# Nanobody variants against Drosophila primo-2

The target is primo-2, low molecular weight phosphotyrosine protein phosphatase 2 from Drosophila melanogaster. The site considered here consists almost entirely of loops and mixes aromatic, acidic and polar side chains.

Target sequence: MGKRSQKSSVLMVCVGNLCRSPIAEAVMRDLVARAGLQGEWHVESAGIEDWHSGHQPDERALNVLARHNIEYNGKARVLAPEDFLEFDYIFAMDLSNLAALRRMAPKGTTAKLLILGNFGLKPDERIIEDPYYDIGEASFEEIYRQCSIACRNFLKQARLKQIM

Starting binder, a 120-residue nanobody (VHH): EVQLVESGGGLVQPGGSLTLSCAASGSTVQIYALAWYRQAPGKKRELVAGITRSGRTKYADSVKGRFTISRDNAKNSVYLQMNSLRAEDTAVYYCAAWTWSEPHSRTDYWGQGTLVTVSS

A model of the two together, with the target as the first chain:
């Protein structure tokens, strides 16, 4: 068996894997594809809670992605201990997500646990807020905008090897 | 189909307390979250507090420290304990429930509302 190229791997995490992290996953995967980097990057998403495992994302998330010509076929899954060893980067959407990731991380965790919005967003926009209880789709469109900026800036920095 | 019935609204003096209740009935097996919203005259309906099946909560900034949401999964009921009430808390309070059904993602159910008036 020949030597295999090692992909960089990204896991997008929010509470339920229905609203924010599917958008972040879809946006990152689309950026990777448009840049011709599918052979170099692996992207997934997961939730801190398992309430919705096996369900499709919130319809509002799917609608926003469709308006931006991005298809998404993923289903919700819960974060597993193996993810902390298998992924290079695990992205929280907000500080509560980050705190949960730090509590869940097993001894020997090698993944970098980061706030997605720290990449290229202005200080007052760096938290990607939970839209679950919002009425309508406006907050989902804002999340798309935040994810687009953050994922683009992250990918640029990662390719220049500027991420610790 | 889910049916939501609110109760506990009424007139209360500033600084007072009130407990709102909401009972869910019908096809309630897949209720993943329950919440309270409110709407004052001439204003948009806004989130007050939400609680998931596992007990994770979210509060509007304007009510943090004063309101507590809780949930009884066996009774499919949600409660809102409102303390230190202020005139600006005057509104119709609505219970909401969220379910998931295949092939659609989320289905929203709403109660008819209960009026809370904070006045001396």
């Amino acid at each position: 068996m020949g030597k295999r190229s090692q992909k960089s791997s990204v896991l997008m995490v929010c509470v339920g894997n229905l609203c924010r992290s599917p958008i972040a996953e879809a946006v990152m995967r689309d950026l990777v594809a448009r840049a011709g980097l599918q052979g170099e990057w692996h992207v997934e998403s997961a939730g801190i809670e398992d309430w919705h495992s096996g369900h499709q994302p919130d319809e509002r998330a799917l609608n926003v992605l469709a308006r931006h010509n991005i298809e998404y076929n993923g289903k919700a899954r819960v974060l597993a201990p193996e993810d902390f060893l298998e992924f290079d980067y695990i992205f929280a959407m907000d500080l509560s997500n980050l705190a949960a990731l730090r509590r869940m991380a097993p001894k020997g965790t090698t993944a970098k646990l980061l706030i997605l919005g720290n990449f290229g967003l202005k200080p007052d926009e760096r938290i990607i807020e939970d839209p679950y209880y919002d009425i309508g789709e406006a907050s989902f469109e804002e999340i798309y905008r935040q994810c687009s900026i953050a994922c683009r800036n992250f990918l640029k920095q990662a390719r220049l090897k500027q991420i610790m | 189909e889910v049916q939501l019935v609110e109760s506990g609204g009424g007139l209360v003096q500033p600084g007072g307390s009130l407990t709102l209740s909401c009972a869910a009935s019908g096809s309630t097996v897949q209720i993943y979250a329950l919440a309270w919203y409110r709407q004052a005259p001439g204003k948009k309906r806004e989130l007050v507090a939400g609680i998931t099946r596992s007990g994770r909560t979210k509060y509007a900034d304007s009510v943090k420290g004063r309101f507590t949401i809780s949930r009884d999964n066996a009774k499919n009921s949600v409660y809102l304990q409102m303390n230190s009430l202020r005139a600006e808390d005057t509104a119709v309070y609505y219970c909401a429930a969220w379910t998931w059904s295949e092939p659609h993602s989320r289905t929203d159910y709403w109660g008819q509302g209960t009026l809370v008036t904070v006045s001396s």

All structures and outcomes below are computed predictions, and none has been tested by experiment. Residues are numbered sequentially along each chain, with no antibody numbering scheme. Edits are always in the binder, and each variant is compared with the template, meaning the best design so far.

## CDR1 and CDR2

With Y32L+A35L installed, the nanobody is predicted to be a probably inferior binder. Both edits lie in CDR1: one trades an aromatic ring and its hydroxyl for a branched aliphatic group, and the other enlarges a very small side chain. Neither this variant nor the starting design can be placed reliably on the target, so contacts cannot explain the result. The starting design remains the template.

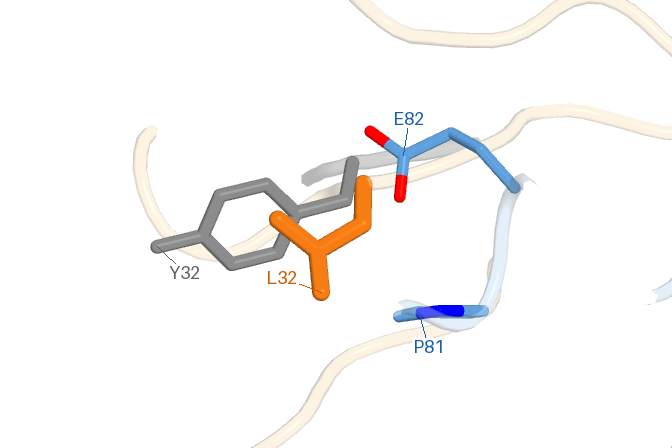
Y32L near target P81 and E82, with the old binder laid onto the new pose, the old side chain in gray, the new one in orange and target residues in blue. Throughout, dashed lines are the polar contacts of just the one model drawn; the text follows the consensus of the predictions, so the two can differ.

When Q30Y+R56N is introduced, the modelled complex is about as tight as before. The new Y30 in CDR1 only grazes target W51, while N56 in CDR2 brushes target V15 and E49. Such marginal contacts plausibly add little, and neither edit is kept.

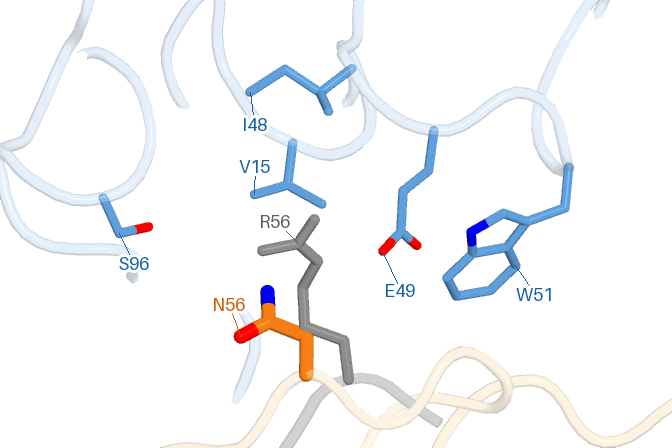
R56N with target V15, I48, E49, W51 and S96.

For the Q30R+R53Y variant, the interface is predicted to bind better. Where the template has no dependable placement, this variant rests both R30 in CDR1 and Y53 in CDR2 against target W51. A tryptophan offers a broad face that suits another aromatic ring, as well as the long stem and flat charged tip of arginine. Either edit, or both, could account for the gain. The pair is carried forward as the new template.

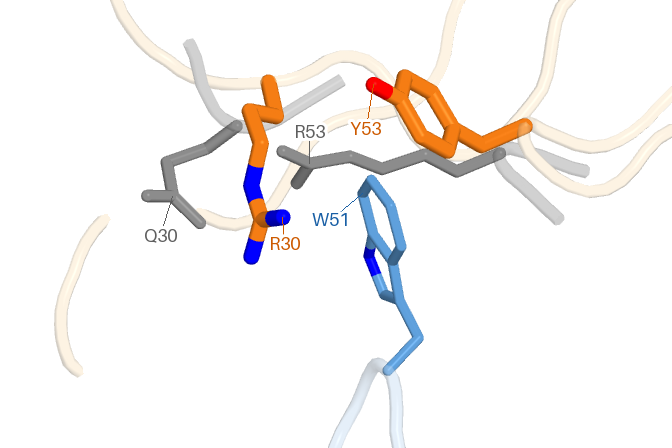
Q30R and R53Y beside target W51.

Logged A33K: predicted affinity for the target is far lower. In the template, A33 of CDR1 nestles against target Y132 and Y133, but with lysine there the binder has no well-defined position. A long, charged side chain probably cannot fit where a methyl group meets these rings. A33 stays.

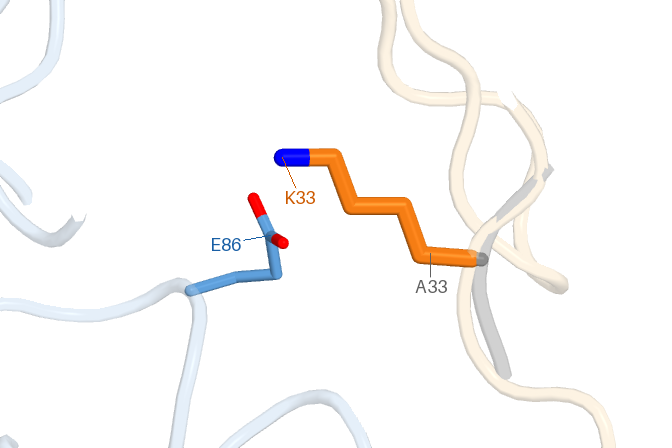
A33K near target E86, with the old binder laid onto the new pose.

Put simply, Y32H+Y53R is expected to make the binder stick far less tightly. The template's Y32 hydrogen-bonds to target E49 and lies against target W51, H52 and Y132, while its Y53 leans on target W51. After the edits, no binding arrangement can be trusted. Histidine may be too short to span the same contacts, and arginine may be a poorer partner for the tryptophan here, but the two effects cannot be separated. The template is unchanged.

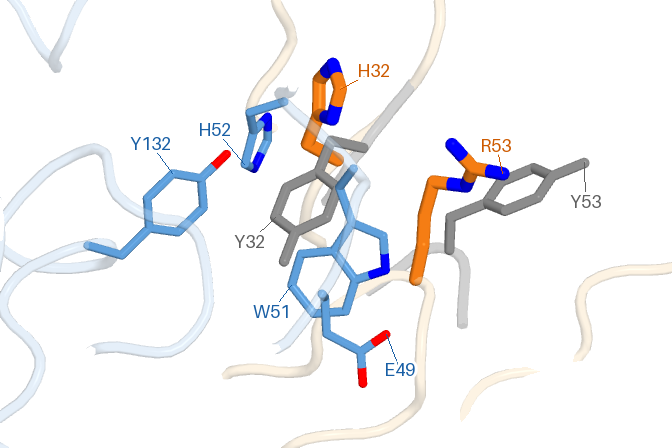
Y32H and Y53R with target E49, W51, H52 and Y132.

With G50F installed, the nanobody is predicted to be a far inferior binder. G50, at the start of CDR2, makes only glancing contact with target Y133, and the phenylalanine variant finds no reliable fit. The added ring may crowd that tyrosine or disturb the nanobody's own packing. Glycine is retained.

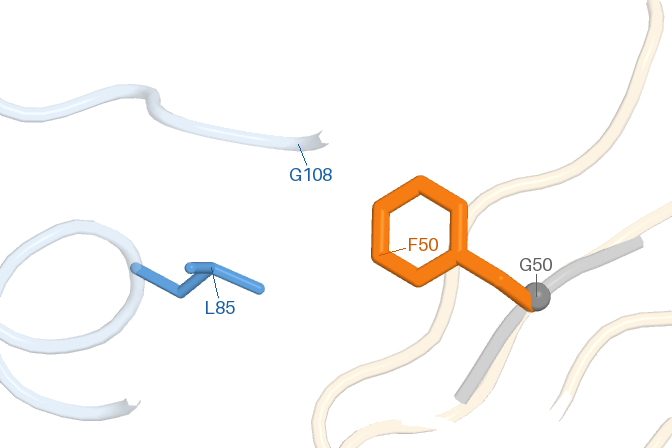
G50F near target L85 and G108, with the old binder laid onto the new pose.

## CDR3 and its neighboring loops

When Y53R+R106Q is introduced, the computed complex is far weaker. In the template, R106 of CDR3 forms a salt bridge with target D58 and a hydrogen bond to the backbone of target Y132, although it also sits near the positive charge of target R60. The variant's placement is uncertain. Glutamine would remove that repulsion but also the salt bridge, and Y53R again takes an aromatic ring away from target W51. Neither edit can be blamed alone, and both are dropped.

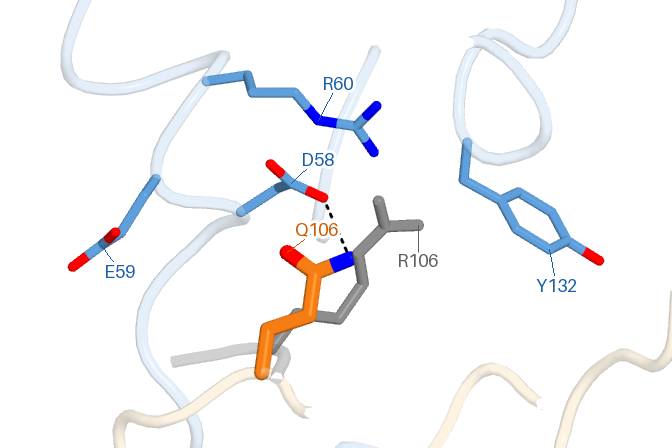
R106Q with target D58, E59, R60 and Y132.

For the S105G variant, the modelled interface binds better. S105 in CDR3 merely skims target E59, and the glycine that replaces it just reaches target Q56, so direct contacts do not explain the gain. One possibility is that glycine's freer backbone lets the loop settle more comfortably next to binder R106. S105G joins the template.

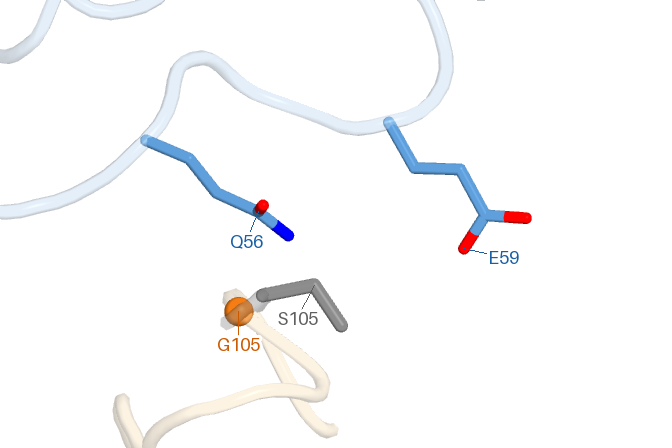
S105G with target Q56 and E59.

## Around the target's paired tyrosines

Logged A33M: computed affinity falls sharply. Binder A33 touches both target Y132 and Y133, whereas methionine keeps only Y133. Nearby, binder R30 loses target W51, and binder Y32 leaves target W51 and Y132 while picking up target H55. New contacts from binder Y37 to target Y133 and binder T52 to target W51 evidently do not compensate. Since uncharged methionine fares badly just as lysine does, size is the likely problem. The template keeps A33.

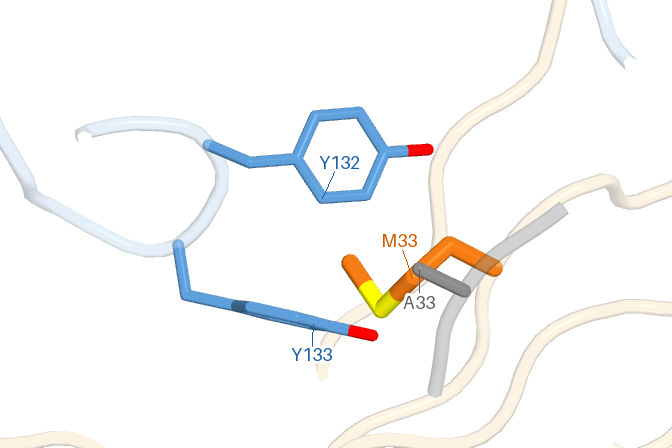
A33M with target Y132 and Y133.

Put simply, I51Y is predicted to make the binder stick much less tightly. I51 in CDR2 hydrogen-bonds to target Y133 through its own backbone, and with tyrosine in its place the complex has no settled geometry. Tyrosine offers the same backbone groups, so the harm is probably indirect, with the larger side chain shifting the strand that presents them. The edit is not kept.

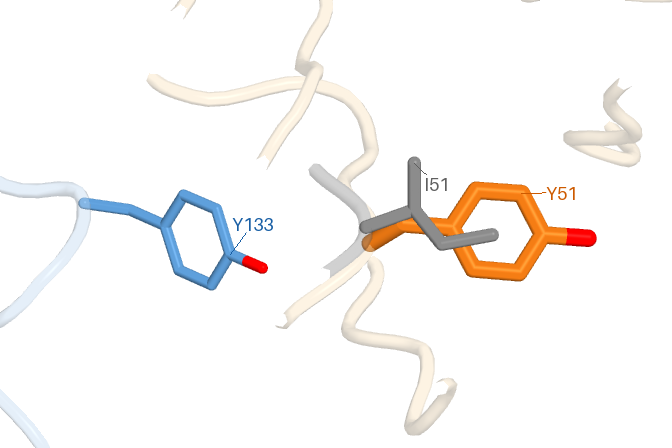
I51Y with target Y133.

With W98H installed, the nanobody is expected to be a far superior binder. W98 in CDR3 lies against target Y132 alone, while the smaller histidine meets both Y132 and Y133. Binder Y32 also gains packing with target E49, and binder R106 with target D58. The hydrogen bond from binder S54 to target E49 is lost, as is the contact of binder W100 with target L18. A more compact ring seems to let the target's tyrosines seat better. W98H is carried forward.

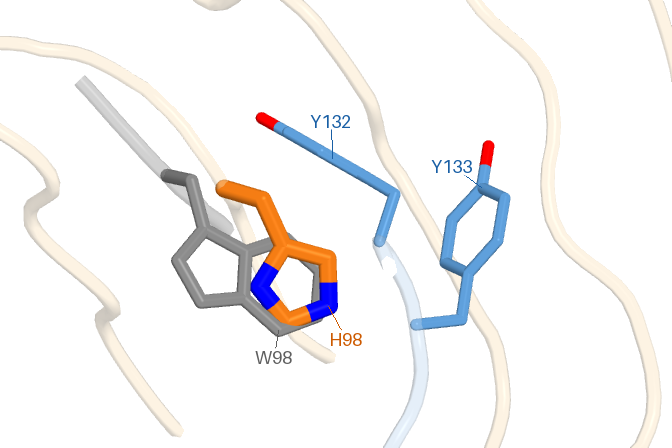
W98H with target Y132 and Y133.

## Around target E49, W51 and Y132

When Y32S is introduced, the predicted complex is weaker. Binder Y32 hydrogen-bonds to target E49 and fits among target E49, W51, H52 and Y132. Serine reaches only W51, touching it and forming a hydrogen bond. Elsewhere, binder A33 gains target Y132, binder Y37 gains target Y133, and binder S54 regains its hydrogen bond to target E49. These apparently cannot replace a ring that bridges separate target loops, and Y32 stays.

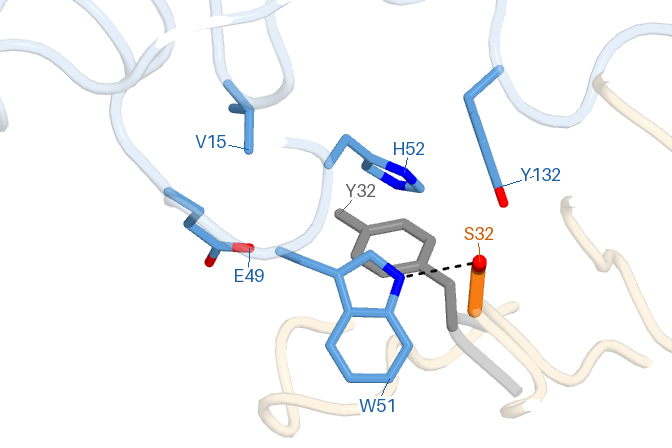
Y32S with target V15, E49, W51, H52 and Y132.

For the T99W variant, the interface is computed to bind worse. T99 in CDR3 sits at the fringe of target W51 and Y132, and tryptophan, despite its size, makes no lasting contact with the target. The neighboring binder W100 leaves target H55 to touch target L18 and hydrogen-bond to target H52. Binder R106 loses its packing with target D58, while binder Y37 gains target Y133. The extra bulk probably rearranges CDR3 to no benefit, and the template keeps T99.

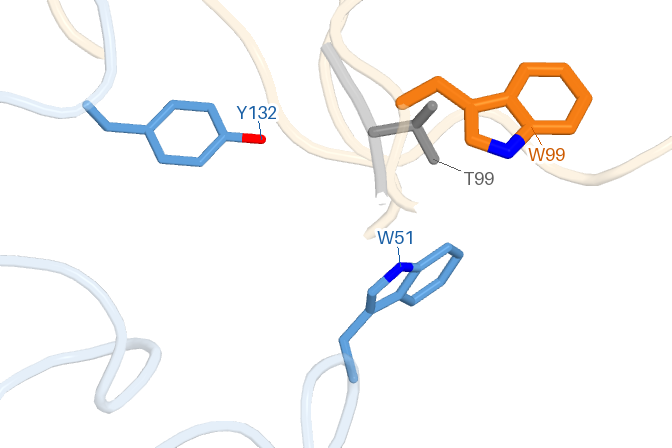
T99W with target W51 and Y132.

Logged T52N+H98F: predicted affinity is roughly maintained. Binder F98 contacts target Y132 and Y133 as histidine does, which suggests that ring size matters more here than polarity. In CDR2, T52 only brushes target E49 and Y133, whereas N52 hydrogen-bonds to E49. Binder Y53, S54 and R56 also gain contacts with that glutamate, but binder Y32 lets go of it and binder R30 loses target W51. These exchanges may cancel, though neither edit is tested alone. The template is unchanged.

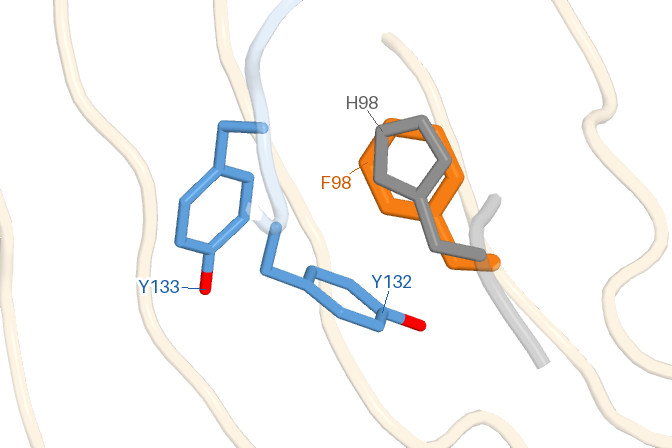
H98F with target Y132 and Y133.

## The whole interface

The best design of the series carries Q30R+R53Y+W98H+S105G. It is predicted to bind far better than the starting design, and its interface is modelled with confidence.

Final sequence: EVQLVESGGGLVQPGGSLTLSCAASGSTVRIYALAWYRQAPGKKRELVAGITYSGRTKYADSVKGRFTISRDNAKNSVYLQMNSLRAEDTAVYYCAAHTWSEPHGRTDYWGQGTLVTVSS

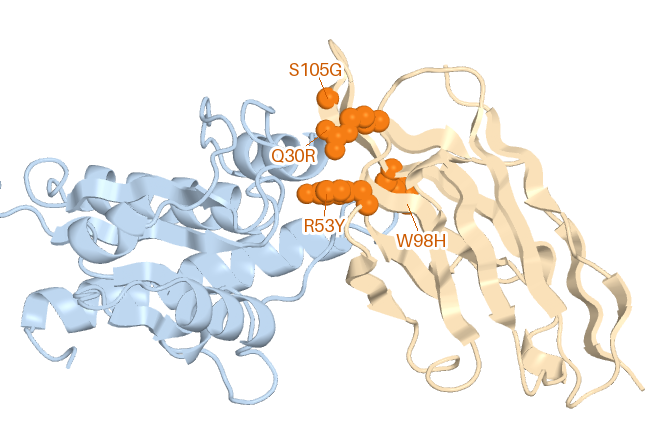
The whole final complex, with the target in pale blue, the binder in pale orange and the side chains that differ from the start as orange spheres.

The predictions favor a binder that makes room for target Y132 and Y133. That means small residues at binder positions 33 and 50 and a compact ring at 98, either histidine or possibly phenylalanine. Binder A35, L47 and K58 also line target Y133, and the backbone of binder I51 hydrogen-bonds to it. Framework residues Y37, R45 and W110 of the binder cover target I135, though no variant probes them.

Toward target E49 and W51, the models favor tyrosine at binder position 32, where it supplies both a ring and a hydrogen bond. Binder R30 and Y53 are favored as a pair against target W51. Binder R56 and R106 form salt bridges with target E49 and D58 respectively, although neither arginine's contribution is isolated. Glycine is preferred to serine at binder position 105.

The predictions argue against shrinking binder Y32, against long side chains at binder position 33, and against bulky aromatics in the form of phenylalanine at 50, tyrosine at 51 or tryptophan at 98 or 99.